Scientist: The target is the small subunit of nitrite reductase (NAD(P)H) from Pseudomonadota: MTEWVKVCSKSELPDDSGVGALVHGHQIALFYQAELDRVFAIDNHDPVMDANVICHGIIGDLKGQWVVASPLLKQHYNLETGQCLEKSELRLRVWPVRVCQDQIEVQWAGA

The starting binder is a nanobody: QVQLQESGGGLVQAGGSLRLSCAASGNESSLNLMGWYRQAPGKEREFVAAINRRGKTKYADSVKGRFTISRDNAKNTVYLQMNSLKPEDTAVYYCASIIGGYWGQGTQVTVSS

The two are predicted to dock like this:
């Protein structure tokens, strides 16, 4: 089933900082990019590090695509598709996100 | 590919200042987001500061108000001005092309009490 899940307020997302959130038992990393006024939602689990660490990453623009650099810059994932730039076989799950009255919501479609 | 060379490290007393430089060359998109990381003995490398080509900055909480990152786009050089240094700032400091995934060789900063 598909639902919009309230996660946090927009004011809790400092510009370009990551915040981890728990949605139906899954850890999701949220990033706010103030220049675009856009929120991204991507899996917090890095399969390379086997840990919930993506929210500690740093986001940036590479040739027009927005990516998150994992801690220690080992992997880079596209924030819109989840595609790993270094390993074509790896892709993180991404979620639709919206802001309603300063509340960030993630669209959850289930497993 | 990207080449990064740090300079400006050294020994300084607590409360002192140092300015690090990082000369960069490589493809332009990989130099859009540049930064500094550091690694103290026995600890993992940690984020210090980042700056994009338009001058927007981000800092680790432990250095906010004391460190200033800047860049000179004409020289492809990134700087880290470190003020009010503390012994816990002692580390090897690495310049990084954050989105490109490249590291410099590192420069040692030692802050004596």
């Amino acid at each position: 089933m598909t639902e919009w899940v309230k996660v946090c307020s927009k004011s809790e997302l400092p510009d370009d900082s990551g915040v981890g959130a728990l949605v139906h038992g899954h850890q999701i990393a949220l990033f706010y990019q103030a220049e675009l006024d856009r929120v991204f939602a991507i899996d917090n689990h890095d399969p390379v590090m086997d840990a919930n660490v993506i929210c500690h990453g740093i986001i940036g623009d590479l040739k027009g695509q927005w990516v998150v650099a994992s801690p220690l810059l080992k992997q880079h994932y596209n924030l819109e598709t989840g595609q790993c730039l270094e390993k074509s076989e790896l892709r993180l799950r991404v979620w639709p996100v919206r802001v309603c009255q300063d509340q960030i919501e993630v669209q959850w479609a289930g497993a | 590919q990207v080449q990064l060379q740090e300079s400006g490290g050294g020994l300084v007393q607590a409360g002192g200042s140092l300015r690090l430089s990082c000369a960069a060359s490589g493809n332009e998109s990989s130099l859009n987001l540049m930064g500094w990381y550091r690694q103290a003995p026995g600890k993992e490398r940690e984020f210090v500061a980042a700056i994009n080509r338009r001058g927007k900055t981000k800092y680790a909480d432990s250095v906010k108000g004391r460190f200033t990152i800047s860049r000179d786009n004409a020289k492809n050089t990134v700087y880290l001005q470190m003020n009010s240094l503390k012994p816990e700032d002692t580390a090897v400091y690495y310049c990084a092309s954050i989105i490109g995934g490249y590291w410099g060789q590192g420069t040692q900063v030692t802050v004596s009490s």

How does it sit, numbering each chain sequentially?

Colleague: All structures and binding changes here are computed, not measured. In CDR3, Ile98 packs against target Ile58 and Leu73, Ile99 against target Gly60, Leu62 and Val67, and both make backbone hydrogen bonds to target His76. Framework Tyr37, Phe47 and Trp103 cover target Leu73, Ile58 and Leu72. In CDR2, Arg54 and Lys56 form salt bridges and Lys58 a hydrogen bond, while CDR1's Ser29 meets target Leu62 and Lys63.

Scientist: Where does Arg54→Lys + Ile98→Tyr + Ile99→Tyr land relative to the start?

Colleague: Far below it, with no reliable pose predicted. Two bulky rings may crowd the patch the isoleucines occupied, but Arg54, which paired with target Glu35, changes too.

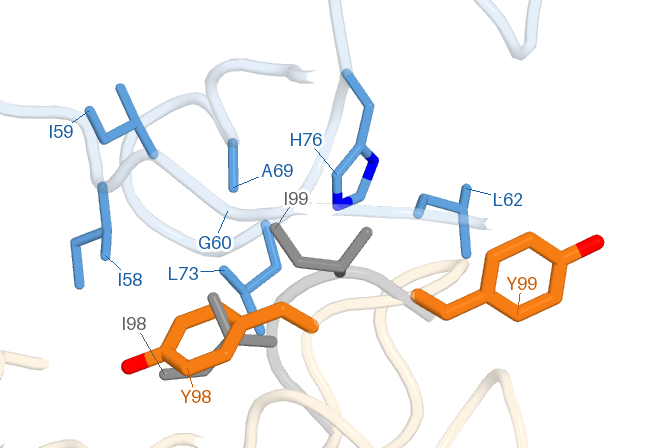
Ile98→Tyr and Ile99→Tyr overlaid on the earlier pose near target Ile58, Leu62 and Leu73, with old side chains gray, new ones orange and target residues blue. In every panel, a dashed line is a polar contact in that particular model; the description keeps to bonds found in a majority of the models.

Scientist: How does Gly101→Tyr affect binding?

Colleague: Predicted binding suffers badly, and the placement becomes uncertain. This CDR3 glycine only grazes target Leu73 and His76, so it may matter for its small size or backbone freedom.

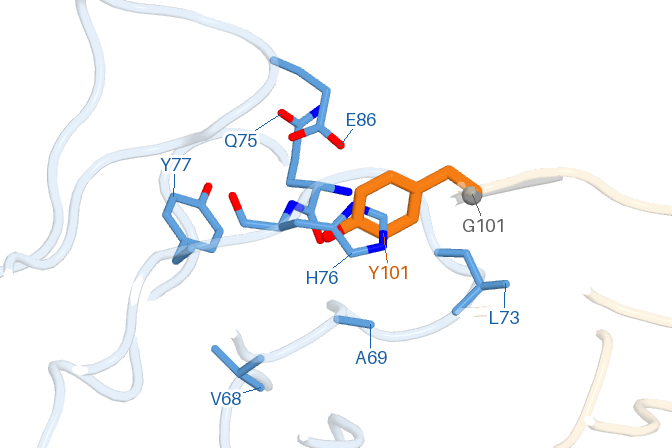
Gly101→Tyr overlaid on the earlier pose near target Leu73 and His76.

Scientist: What does Leu33→Phe + Lys58→Gly + Ile99→Ser do to affinity?

Colleague: It sharply reduces predicted affinity, leaving no trustworthy pose. The mutant enlarges a CDR1 side chain beside target Gly60, removes the lysine bonded to target Asp16's backbone, and makes hydrophobic position 99 polar. Any could contribute.

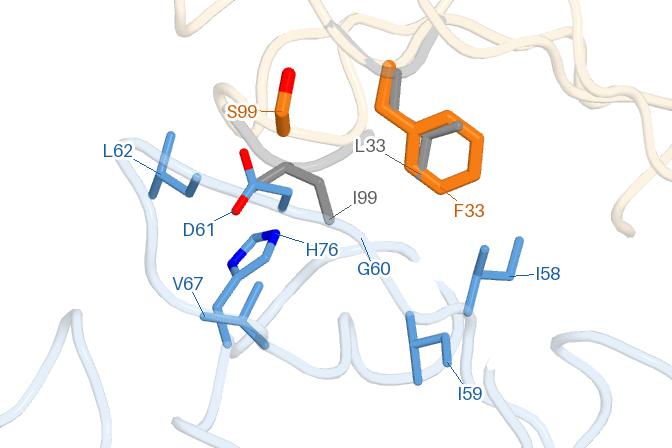
Leu33→Phe and Ile99→Ser overlaid on the earlier pose around target Gly60, Leu62 and Val67.

Scientist: Where does Ile99→Val land?

Colleague: Far below the start in the predictions, without a dependable pose. Valine is just one carbon smaller, but may be too short to pack against target Gly60, Leu62 and Val67.

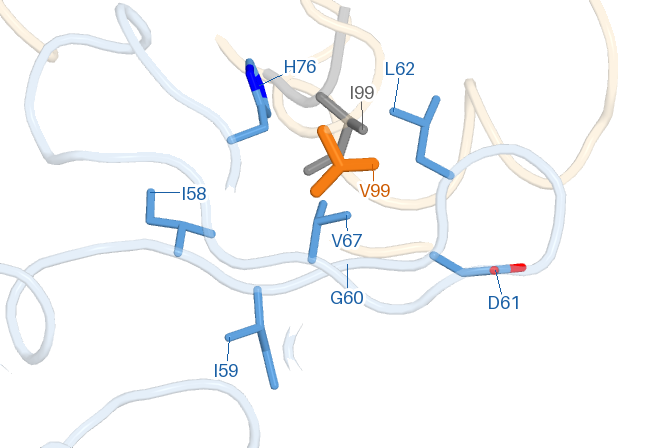
Ile99→Val beside target Gly60, Leu62 and Val67.

Scientist: Characterise the effect of Lys58→Asn.

Colleague: Very unfavourable, with no convincing complex predicted. Asparagine can donate hydrogen bonds, but it probably cannot reach target Asp16's backbone, and it removes a positive charge near an acidic loop.

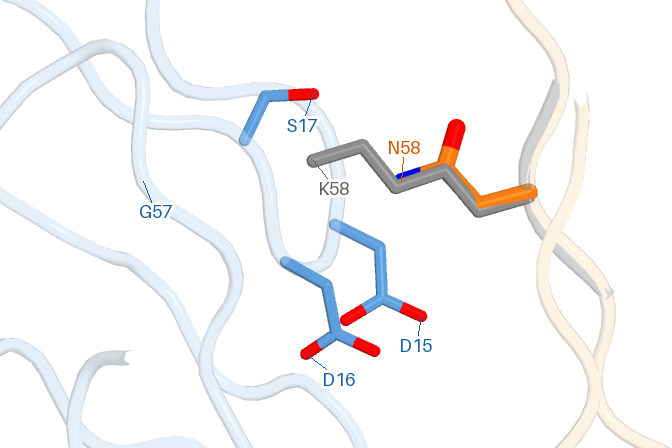
Lys58→Asn overlaid on the earlier pose near target Asp15, Asp16 and Ser17.

Scientist: What does Ile99→Met do to affinity?

Colleague: It raises predicted affinity, giving the best design so far. Methionine keeps the packing on target Gly60, Leu62 and Val67 and the backbone bond to His76. With the partners unchanged, my inference is that a longer, flexible chain fits them better.

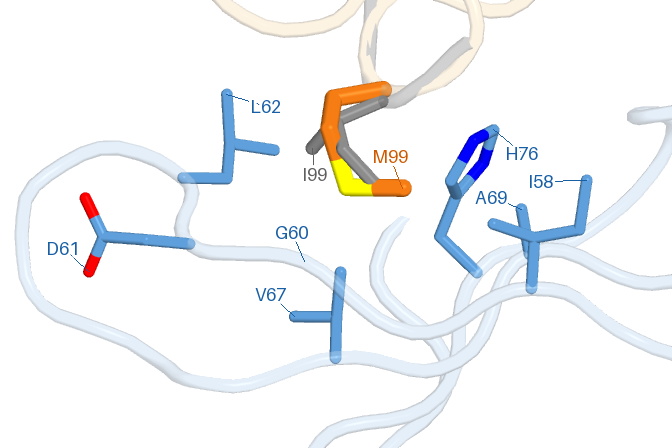
Ile99→Met among target Gly60, Leu62, Val67 and His76.

Scientist: With Met99 carried forward, where does Ser29→His land?

Colleague: On par in the predictions, so it is not kept. Histidine rests against target Lys63 as serine does. Binder Lys58 gains a hydrogen bond to target Ser17, with no evident benefit.

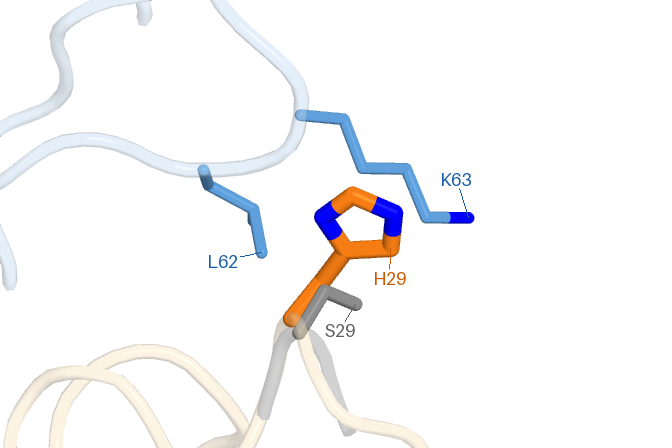
Ser29→His beside target Leu62 and Lys63.

Scientist: How does Ser29→Trp + Arg54→His + Ile98→Lys affect binding?

Colleague: Predicted binding falls steeply, and the pose is unresolved. Putting a charge against target Ile58 and Leu73 looks costly, though the serine beside target Lys63 and the arginine paired with target Glu35 also go.

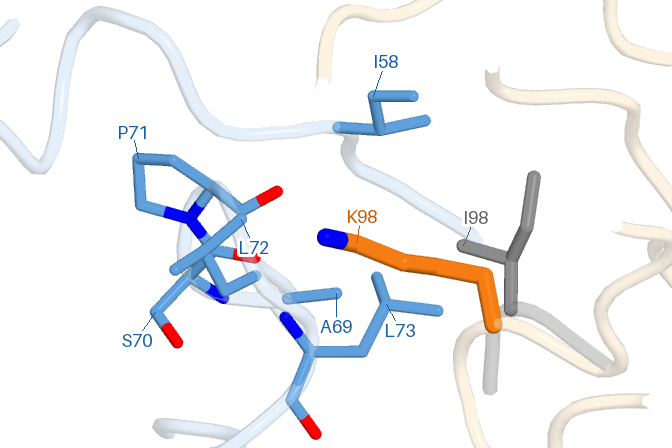
Ile98→Lys overlaid on the earlier pose near target Ile58 and Leu73.

Scientist: What does Ala96→Asn do to affinity?

Colleague: It greatly reduces predicted affinity, and no clear pose emerges. This alanine at the base of CDR3 just brushes target Leu73. A larger, polar group may not fit beside that leucine.

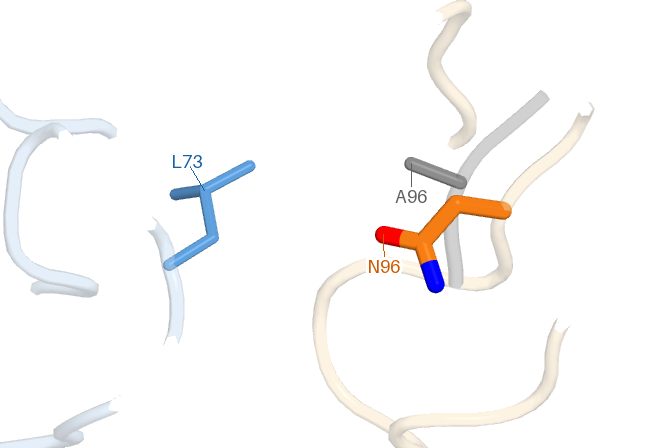
Ala96→Asn beside target Leu73.

Scientist: Where does Ile98→Met land?

Colleague: It is predicted below the best design so far. It retains the contacts with target Ile58, Leu73 and His76, and binder Arg45 now meets target Leu72, but binder Met99 loses target Val67. Branched isoleucine may hold the loop in a better shape.

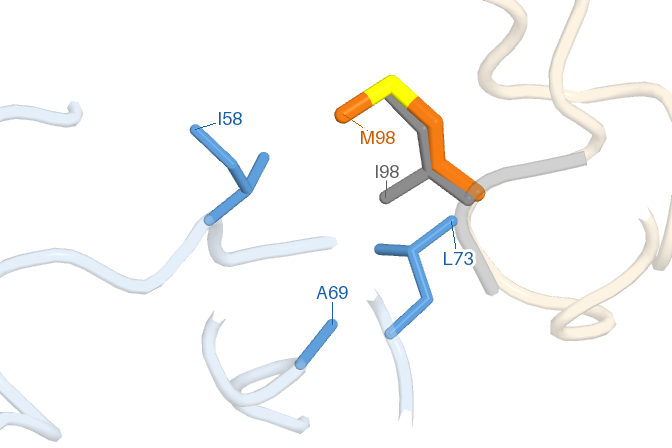
Ile98→Met beside target Ile58, Ala69 and Leu73.

Scientist: Characterise the effect of Ile98→Lys alone.

Colleague: Strongly unfavourable in the predictions, with no credible pose. Target Ile58 and Leu73 offer nothing to offset a buried charge. This replacement could by itself account for the earlier triple mutant containing it.

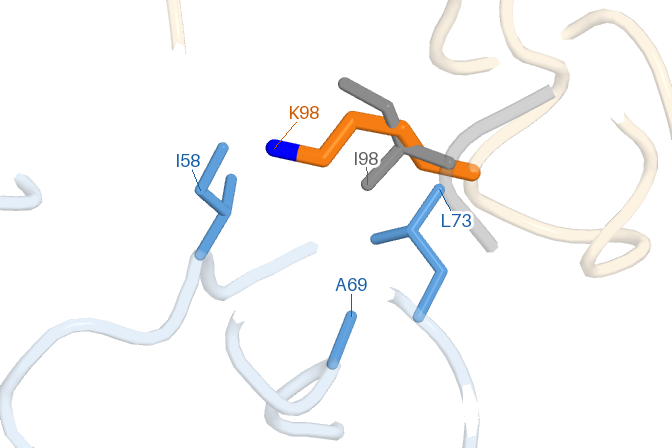
Ile98→Lys overlaid on the earlier pose near target Ile58, Ala69 and Leu73.

Scientist: What does Ser29→Arg + Ala96→Asn + Ser97→Ala do to affinity?

Colleague: Predicted affinity drops sharply, and the placement is doubtful. Arginine brings a like charge toward target Lys63, and binder Ser97 only skims target Leu73. Since Ala96→Asn is so damaging alone, the other two cannot be judged.

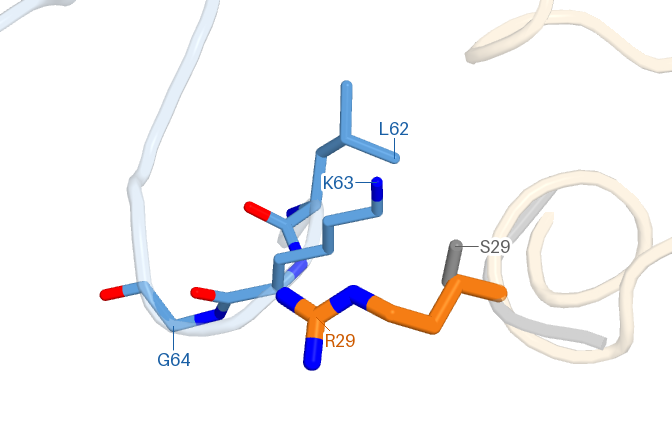
Ser29→Arg overlaid on the earlier pose near target Leu62 and Lys63.

Scientist: Where does Asn32→Tyr + Lys56→Asn + Gly100→Arg land?

Colleague: Far below the best design so far, with no firm pose predicted. Asparagine cannot replace Lys56's salt bridges to target Asp15 and Asp16. However, larger side chains also arrive beside target Asp61 and His76, so the cause is open.

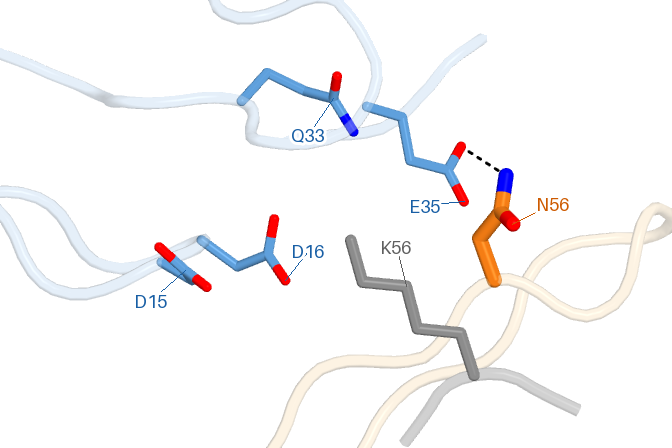
Lys56→Asn near target Asp15, Asp16 and Glu35.

Scientist: How does Glu28→Ile + Ser29→His + Ser30→Leu affect binding?

Colleague: Predicted binding improves, making this the best design so far. In CDR1, position 28 still has no lasting contact, His29 lies against target Lys63, and Leu30 newly brushes target Leu62. His29 alone was neutral, which points to the other two or the combination, but these slim contacts explain little.

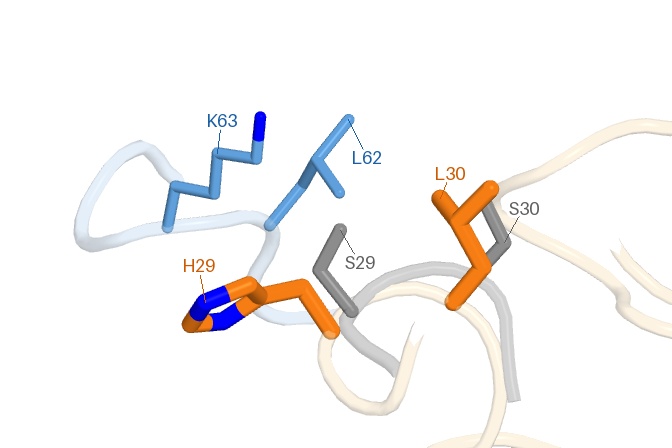
Ser29→His and Ser30→Leu beside target Leu62 and Lys63.

Scientist: Keeping those three, what does Leu33→Phe do to affinity?

Colleague: It greatly reduces predicted affinity. Leucine lightly touches target Ile58, Ile59 and Gly60, whereas phenylalanine packs against Gly60. Closer contact need not help: the rigid ring may crowd that strand.

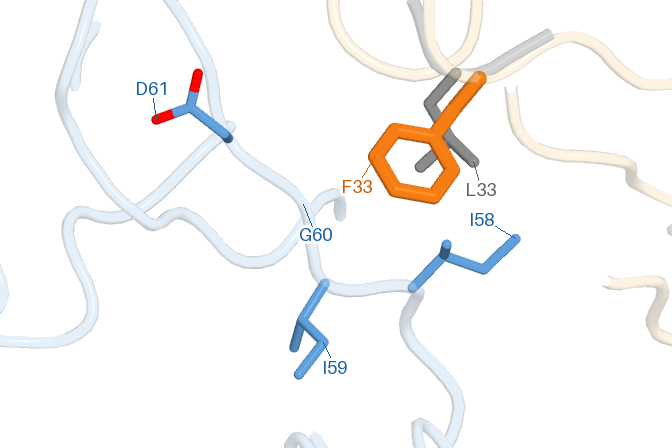
Leu33→Phe beside target Ile58, Ile59 and Gly60.

Scientist: Where does Ala96→Tyr land?

Colleague: Far below the best design so far, and the predicted pose is unreliable. With asparagine also faring badly, space beside target Leu73 seems the likely constraint.

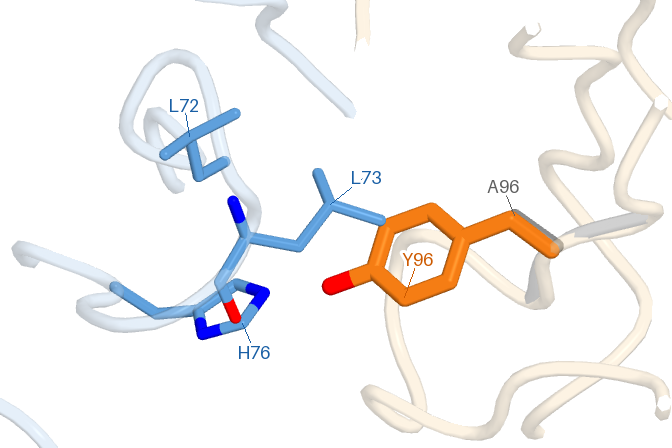
Ala96→Tyr overlaid on the earlier pose near target Leu72, Leu73 and His76.

Scientist: Characterise the effect of Arg54→Pro.

Colleague: Favourable: predicted binding improves, and this becomes the best design so far. Proline gives up the salt bridge to target Glu35 and makes no steady contact, but binder Lys56 now packs against that glutamate and pairs with its charge. Proline may stiffen CDR2 or leave Glu35 freer for the lysine.

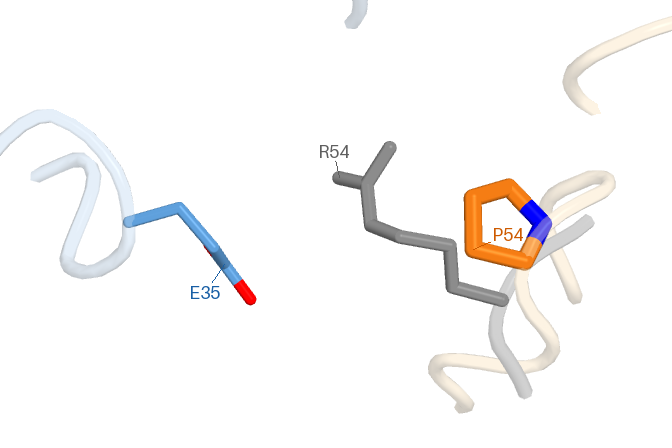
Arg54→Pro near target Glu35.

Scientist: With Pro54 retained, what does His29→Asp + Asn32→Arg + Gly100→Thr do to affinity?

Colleague: It lowers predicted affinity substantially. The charges look complementary, yet Asp29 loses contact with target Lys63 and Arg32 merely grazes target Asp61. Thr100 skims target Leu62 and His76, and binder Met99 gains target Ile59, but binder Lys56 loses target Glu35 altogether. No single replacement can be blamed.

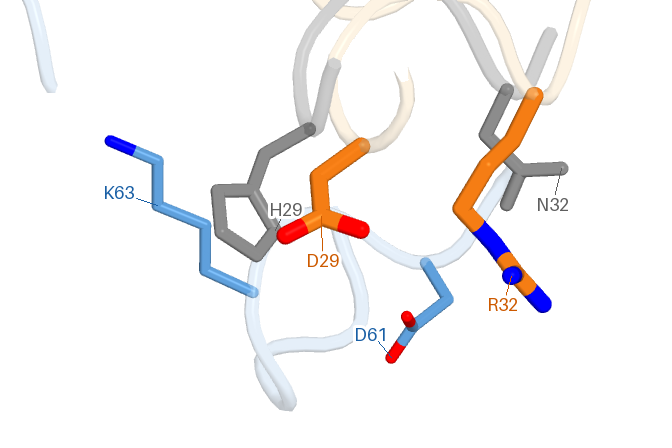
His29→Asp and Asn32→Arg near target Lys63 and Asp61.

Scientist: Where does Lys58→Asn land on this background?

Colleague: Far below the best design so far, again without a secure predicted pose. The lysine here bonds to both target Ser17 and the Asp16 backbone, and asparagine presumably falls short.

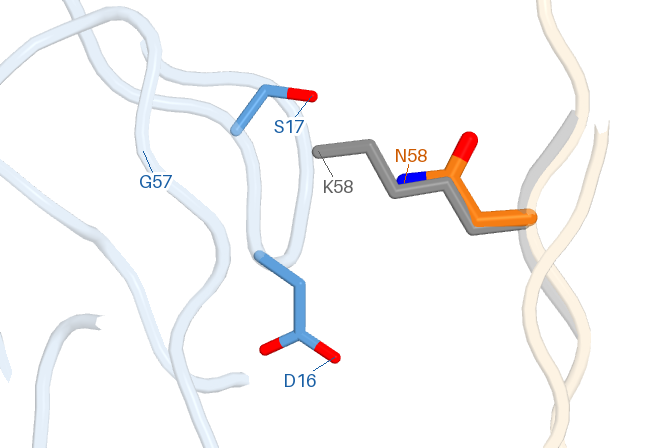
Lys58→Asn overlaid on the earlier pose near target Asp16 and Ser17.

Scientist: Which design is best overall?

Colleague: The one carrying Glu28→Ile + Ser29→His + Ser30→Leu + Arg54→Pro + Ile99→Met, predicted to bind far better than the start, with a confidently modelled interface: QVQLQESGGGLVQAGGSLRLSCAASGNIHLLNLMGWYRQAPGKEREFVAAINRPGKTKYADSVKGRFTISRDNAKNTVYLQMNSLKPEDTAVYYCASIMGGYWGQGTQVTVSS

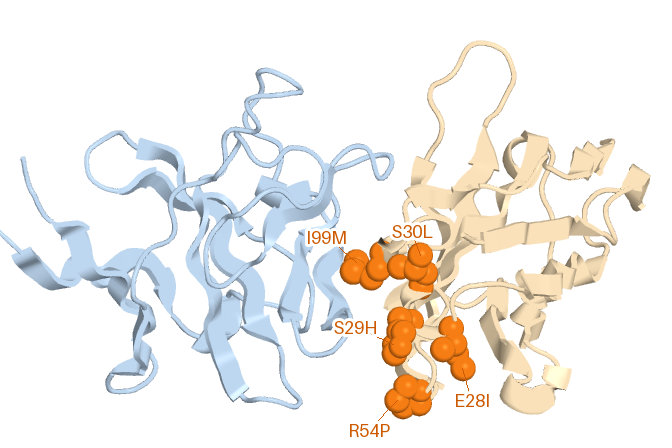
The final complex, with the target pale blue, the binder pale orange and side chains that differ from the start as orange spheres.

Scientist: What does this target want from a binder?

Colleague: The predictions favor a closely fitted hydrophobic centre: branched Ile98 against target Ile58 and Leu73, and flexible Met99 against target Gly60 and Val67, both backbone-bonded to target His76. Framework Tyr37, Phe47 and Trp103 extend that surface, though they are never varied.

They also favor long, positive side chains in CDR2, with Lys56 facing target Asp15, Asp16 and Glu35, and Lys58 reaching target Asp16 and Ser17. Position 54 does better with proline than with its own salt bridge, and CDR1's Ile28, His29 and Leu30 help as a set.

In the binder, avoid charge at 98, a shorter side chain at 58 or 99, and added bulk at 33, 96 or 101, where even lightly touching residues appear to have little room.